# Shaping a nanobody against a Pedobacter nucleotidyltransferase

The surface this nanobody covers on its target, the DUF2204 nucleotidyltransferase from Pedobacter, consists of a helix, a strand and their adjoining loops. All the complexes are computer models, and all binding outcomes are predictions drawn from them, not measurements.

Target sequence: MDILLEDHKQLLLSLLANKVDFILIGGYAVIHYGYERTTSDMDIWLMPDNNNKERLIKALNEFGIIEEDLKILNTIDFSEVFVFSIGEQPNKIDFLTKVQGLNYETANAKKIFFPLKDKKVPIIQYHHLLQIKMIAGRTQDKADVEILQKINQFRENKW

Starting nanobody: QVQLVESGGGVVQTGDSLMLSCTVSGHTSSIRAYGWFRQTPRKQREFVAAITVRSNLMIYGNSVKGRFTVSRDNAKNMVYLRMNSLKPEDTAVYFCAVDLRGSLDNLVLNDADYWGQGTQVTVSS

This is the structural model for those sequences.
């Protein structure tokens, strides 16, 4: 996937270097599976664990978020449901601990990878991506499901 | 000293959108984060959203995630709360607040350095 914005690439590399437990989802996952469309942000699904929070804070600091701003995350219990964001469009990055209709453990067991430099980025498995988009059910999610299914059917039916 | 004035409150129907504004004046160079809080008659003040000045790190309370968006306009010293898909449970007085130093890691009520007067949002069925 060579459409990643430079800031998004640098964040992913920092997450990997600091051993943050995460799964890439959302629009970049859709693009990975072959629906070439624009996406306005990067969506990171975090393991809901306070040890993972500490690794994430370290990764965000190395990425360039100043320690003073990161103190606001101290009030968040990662074992609970939450969302936070950094940056502005088109460089916005969303972090979340919960995805409706799928738990992290199940998604993590089936995640796949794509290469980025000398690292491998964990990304949501195809059927799990369809599952969470079907449950979310927004206009773009429905469009994503329909187009991804057509692409996958074409690739399997090499007529 | 920092002064905060909220505006944009009102009465709306379930499902509507509303945008609150907070005009910030005074010694703004020391502000590290802006917050939105709300208070209902039944409960203590609830954290809604926050945004940090240097990095635009944005955090949302569980009850509003996915529906509300916090943002800033640096040139105007304004902070905004875009509220979409409003529910009767969102009925509250909404307060803008600032953190200067030493209070950034405490987003609970009573710990912000300065507060606005509040603006009423009422969402009817």

Numbering runs sequentially along each chain, without an antibody scheme. Every substitution is in the binder, and the starting nanobody is the first running best.

## T52R and S55N

How do T52R and S55N change predicted binding? They erode it sharply. In the binder's CDR2 loop, Thr52 and Ser55 both hydrogen-bond to target Asp69. The variant has no reliable pose, perhaps because a long arginine crowds that site.

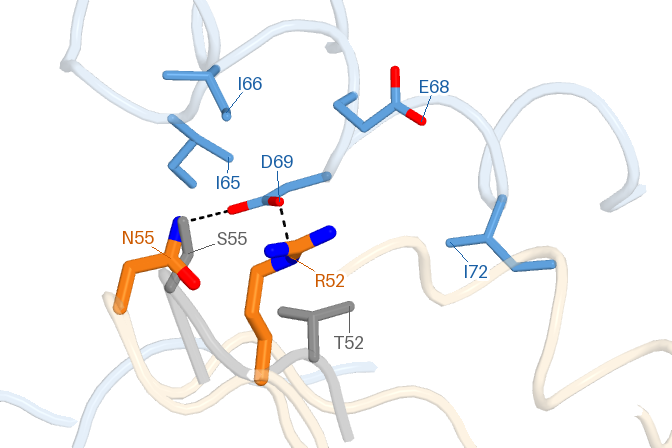
T52R and S55N near target Asp69 and Ile72, with old side chains gray, new ones orange and target residues blue. In every panel, a dashed line is a polar contact in that particular model; the text follows the consensus of the predictions, so the two can differ.

## S55D and L57S

Does S55D with L57S outperform the running best? No, it is predicted to fall far short. Aspartate puts a negative charge where serine bonds to target Asp69, while CDR2's Leu57 gives up the bulk that rests on target Ile72, Leu73 and Ile86. Either could explain the uncertain placement.

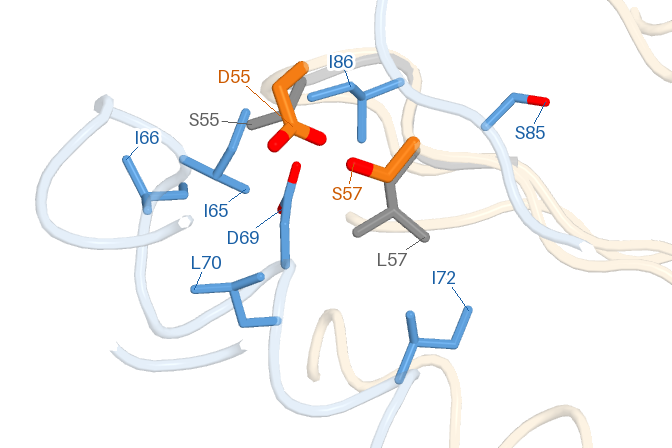
S55D and L57S, overlaid on the earlier pose, near target Asp69 and Ile86.

## R32G, S55T and L104I

Can R32G, S55T and L104I be regarded as beneficial? No, in the model they are highly detrimental, leaving no dependable pose. Glycine cannot make the salt bridge from CDR1's Arg32 to target Glu68. The other substitutions add branching near the backbone, which may fit poorly against target Asp69 and Glu68.

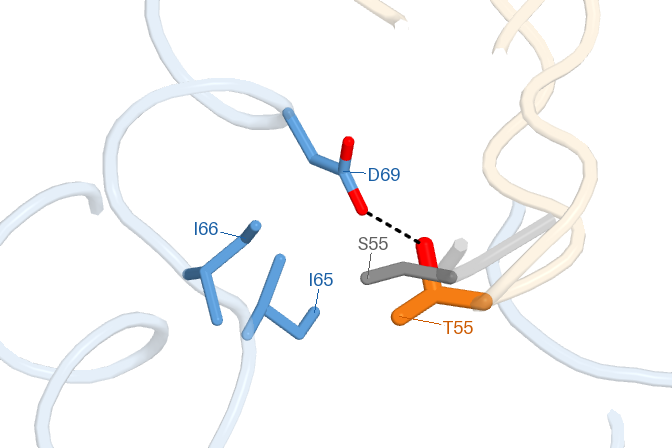
S55T beside target Ile65, Ile66 and Asp69.

## R32N and D105L

What do R32N and D105L do to predicted binding? They weaken it, and the pose is unresolved. Neutral asparagine cannot form the salt bridge to target Glu68, and leucine removes a CDR3 acid lying against target Lys71. Lost charge complementarity is a plausible cause.

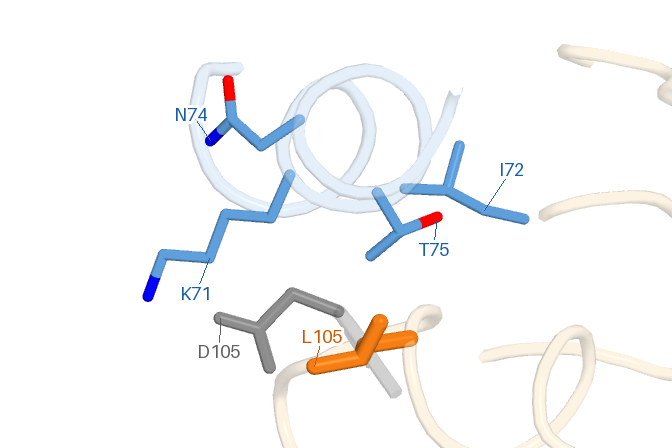
D105L near target Lys71 and Ile72.

## L57Q and D105V

Is L57Q with D105V an advance on the running best? No, its computed binding is far worse, with no trustworthy pose. Polar glutamine replaces a leucine among hydrophobic target residues, and nonpolar valine replaces the acid beside target Lys71. Both seem mismatched to their surroundings.

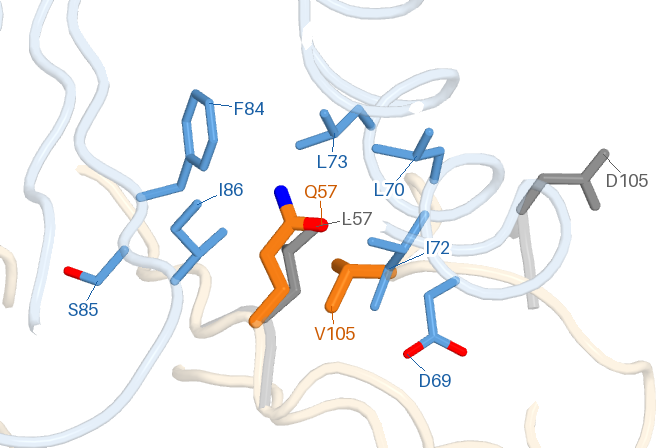
L57Q and D105V, overlaid on the earlier pose, with target Ile72, Leu73 and Ile86.

## I59A, L100M and L107Y

Are I59A, L100M and L107Y helpful? No, they are predicted to be detrimental. Binder Ile59 sits against target Ile72, Leu73, Ile76 and Phe84, a patch that alanine only grazes. In CDR3, position 100 still makes no lasting contact and Tyr107 merely brushes the target. Binder Ala50 gains contact with target Ile72, apparently too little to compensate.

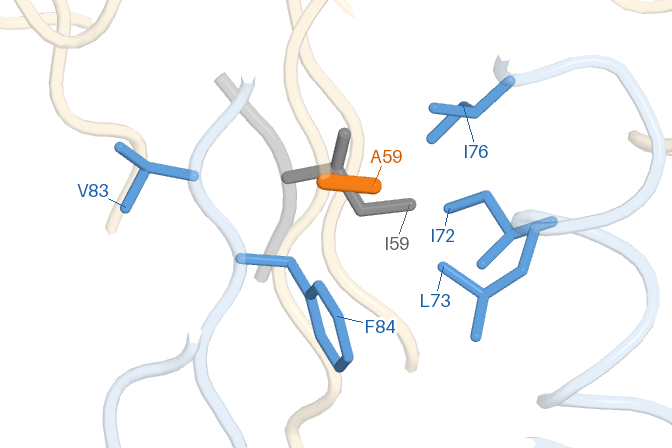
I59A facing target Ile72, Leu73, Ile76 and Phe84.

## S55N, L57Q and L104V

How do S55N, L57Q and L104V affect predicted binding? They reduce it greatly, and the model cannot place the binder securely. Glutamine again replaces hydrophobic Leu57, making it a suspect, though the binder's contacts with target Asp69 and Glu68 may also suffer at positions 55 and 104.

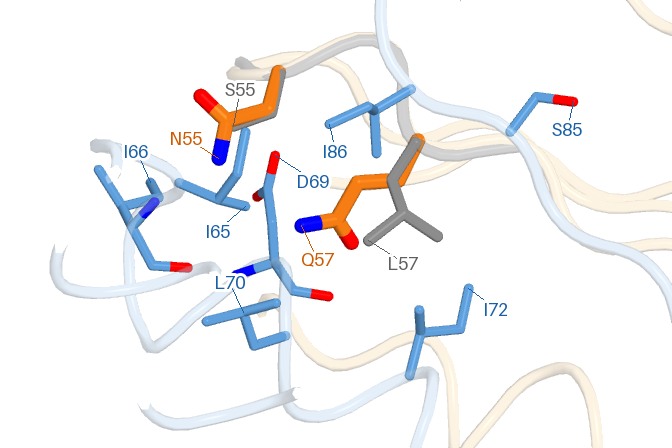
S55N and L57Q, overlaid on the earlier pose, near target Asp69 and Ile86.

## T52S and N106R

Does T52S with N106R beat the running best? Yes, it is predicted to bind better, and it becomes the running best. Serine keeps the hydrogen bond to target Asp69 but no longer touches Ile72, while CDR3's Arg106 has no stable contact.

Binder Asn56 and Lys65 gain hydrogen bonds to the backbone of target Gly87 and Val81, respectively. Binder Leu57 leaves target Ile72 and Leu73, and binder Arg32 loses some packing on Glu68. Dropping threonine's methyl may let CDR2 resettle, but neither substitution is tested alone.

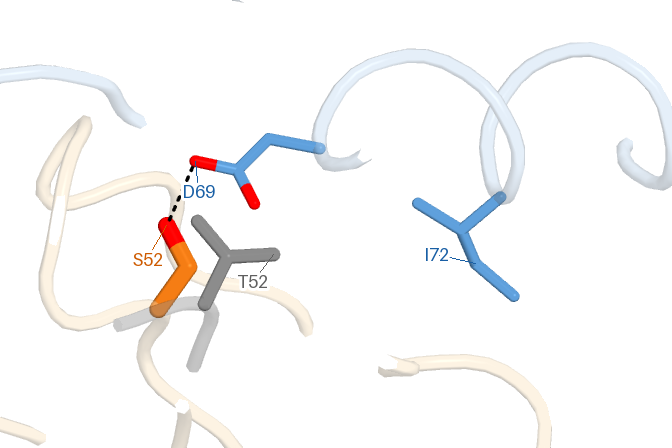
T52S beside target Asp69 and Ile72.

## S55I and G102R

Can S55I and G102R be considered useful? No, they are predicted to be very damaging, and no clear pose emerges. Isoleucine lacks the hydroxyl that serine offers target Asp69. Arginine adds bulk to CDR3 where glycine skims target Glu68, with unknown effect.

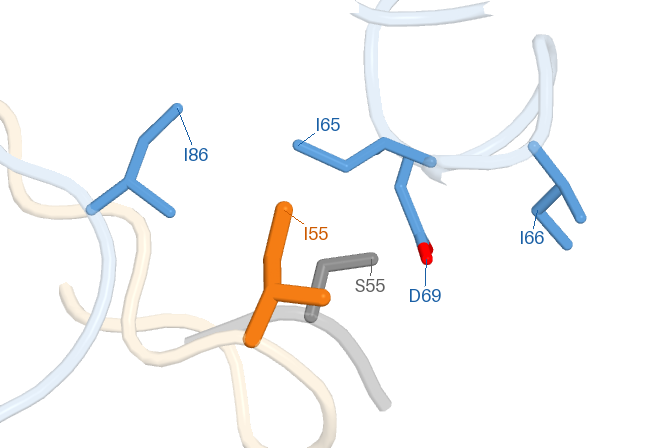
S55I near target Ile65, Asp69 and Ile86.

## S52G, M58E and L104Y

What happens to predicted binding with S52G, M58E and L104Y? It drops steeply, and the placement is doubtful. Glycine removes a hydroxyl partner for target Asp69, glutamate brings charge to the pairing with target Ser85, and tyrosine enlarges a side chain now resting on target Ile72. Any could contribute.

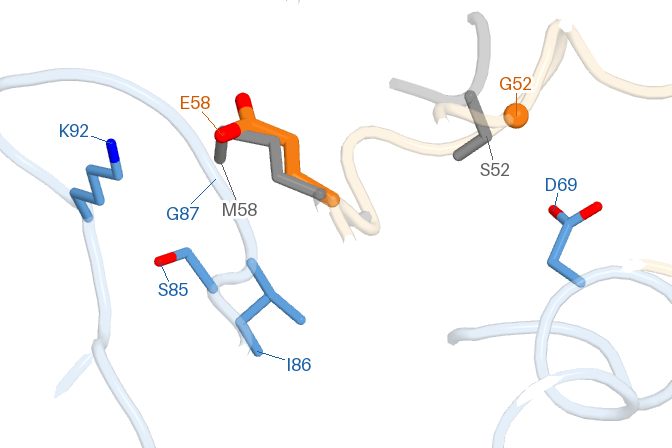
S52G and M58E near target Asp69, Ser85 and Lys92.

## R54P and G102L

Does R54P with G102L surpass the running best? No, it is expected to bind far less well. Binder Arg54 lies against target Ile66, which proline hardly reaches. Binder Leu102 now contacts target Asp69, and binder Arg32 gains a salt bridge to it. The contacts do not explain so large a loss, though proline may distort CDR2.

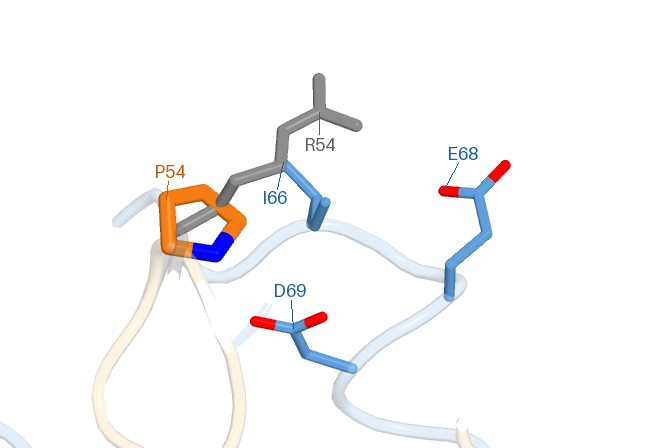
R54P near target Ile66, Glu68 and Asp69.

## S52N, R54N and G102R

Are S52N, R54N and G102R beneficial? No, the prediction is much worse and yields no firm pose. Asparagine may be too large at position 52, beside target Asp69, and too short and polar at 54 to cover target Ile66. The role of binder Arg102 remains unclear.

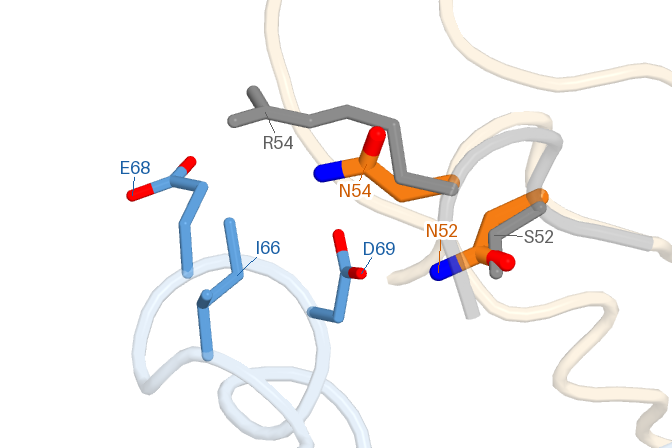
S52N and R54N near target Ile66 and Asp69.

## L57K, I59W and S103W

How do L57K, I59W and S103W alter predicted binding? They undermine it severely, leaving the pose unsettled. Lysine brings charge to the contact with target Ile86. The tryptophans may crowd the target helix, where binder Ile59 meets Ile72 and binder Ser103 skirts Glu68 and Lys71.

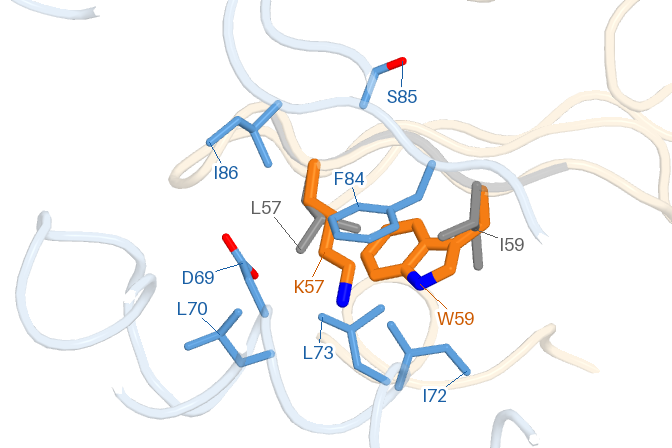
L57K and I59W, overlaid on the earlier pose, near target Ile72 and Ile86.

## R54I, S55N and D105E

Does the design with R54I, S55N and D105E outperform the running best? Yes, its predicted binding is stronger, and it is carried forward. Binder Ile54 keeps the contact with target Ile66, now with a fully nonpolar side chain, and the longer Glu105 reaches target Ile72.

Binder Asn55 loses serine's side-chain bond to target Asp69 but retains the backbone one, and adds hydrogen bonds to the backbone of target Ile66 and Gly87. Its earlier setbacks may therefore reflect the accompanying substitutions or the different background.

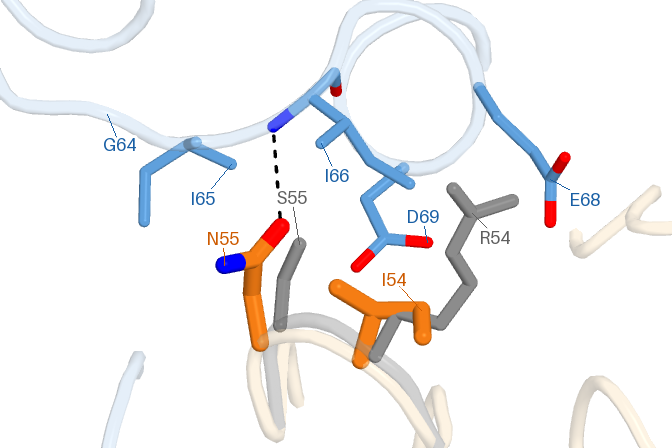
R54I and S55N near target Ile65, Ile66 and Asp69.

## S52R and E105L

Do S52R and E105L help the binder engage? No, they are computed to be strongly detrimental, with no convincing pose. Arginine again replaces a small hydroxyl partner of target Asp69, suggesting that fit matters more here than opposite charge. Leucine removes the acid near target Lys71 and Ile72.

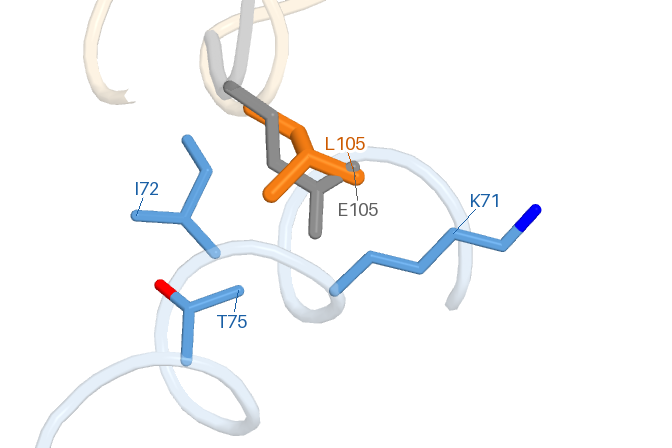
E105L near target Lys71, Ile72 and Thr75.

## M58S and G102K

What effect do M58S and G102K have on predicted binding? They boost it, and both are kept. Serine sheds methionine's packing on target Ser85, Ile86 and Lys92 yet preserves the backbone bond to Ser85, so bulk seems dispensable here.

Binder Lys102 only grazes target Glu68, but binder Ser103 gains a backbone hydrogen bond to that residue, and both Ser103 and Arg32 pack against it. These gains may outweigh the lost contacts of binder Asn56 with target Glu88 and binder Glu105 with target Ile72.

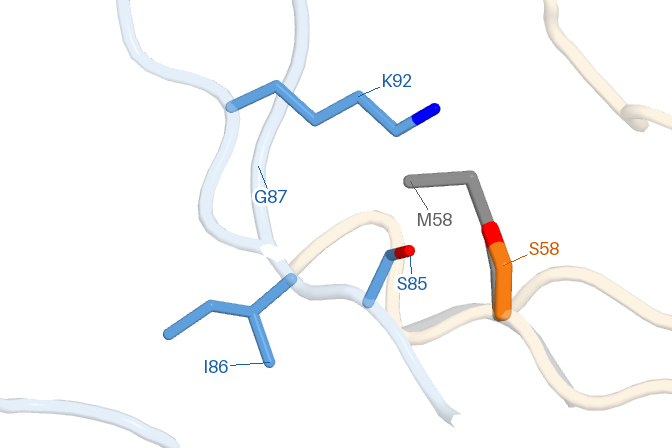
M58S near target Ser85, Ile86, Gly87 and Lys92.

## The resulting nanobody

The overall best carries T52S, R54I, S55N, M58S, G102K, D105E and N106R. It has a confidently modeled interface and is predicted to bind far better than the start.

Final sequence: QVQLVESGGGVVQTGDSLMLSCTVSGHTSSIRAYGWFRQTPRKQREFVAAISVINNLSIYGNSVKGRFTVSRDNAKNMVYLRMNSLKPEDTAVYFCAVDLRKSLERLVLNDADYWGQGTQVTVSS

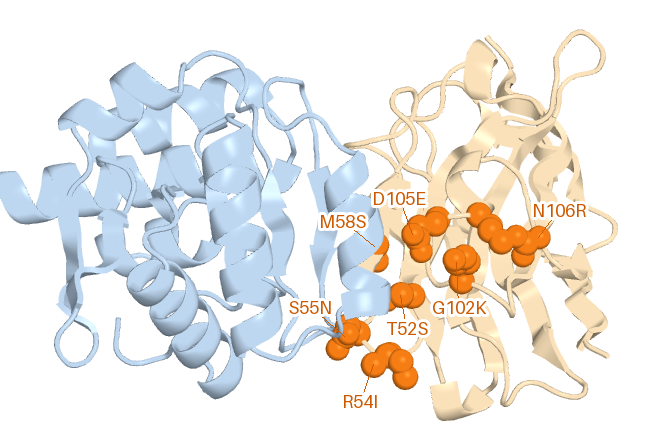
The final complex, with the target pale blue, the binder pale orange and substituted side chains as orange spheres.

## What this target wants

The predictions favor an interface led by CDR2. Around target Asp69, they favor a small hydroxyl at binder position 52 and a hydrogen-bonding residue at 55, where asparagine also reaches the target backbone. Aliphatic side chains at binder positions 54, 57 and 59 cover target Ile66, Ile86 and Ile72, respectively. Position 58 pairs with target Ser85 through its backbone, and serine suffices.

Beyond CDR2, they favor binder Arg32 and Ser103 against target Glu68, Leu104 against Ile72, and an acid at 105 beside Lys71.

Designs are predicted to fare worse with a larger residue or glycine at binder position 52, proline at 54, a polar residue at 57, alanine or tryptophan at 59, a hydrophobic residue at 105, or no arginine at 32. Since substitutions always come in groups, each of these preferences is an inference.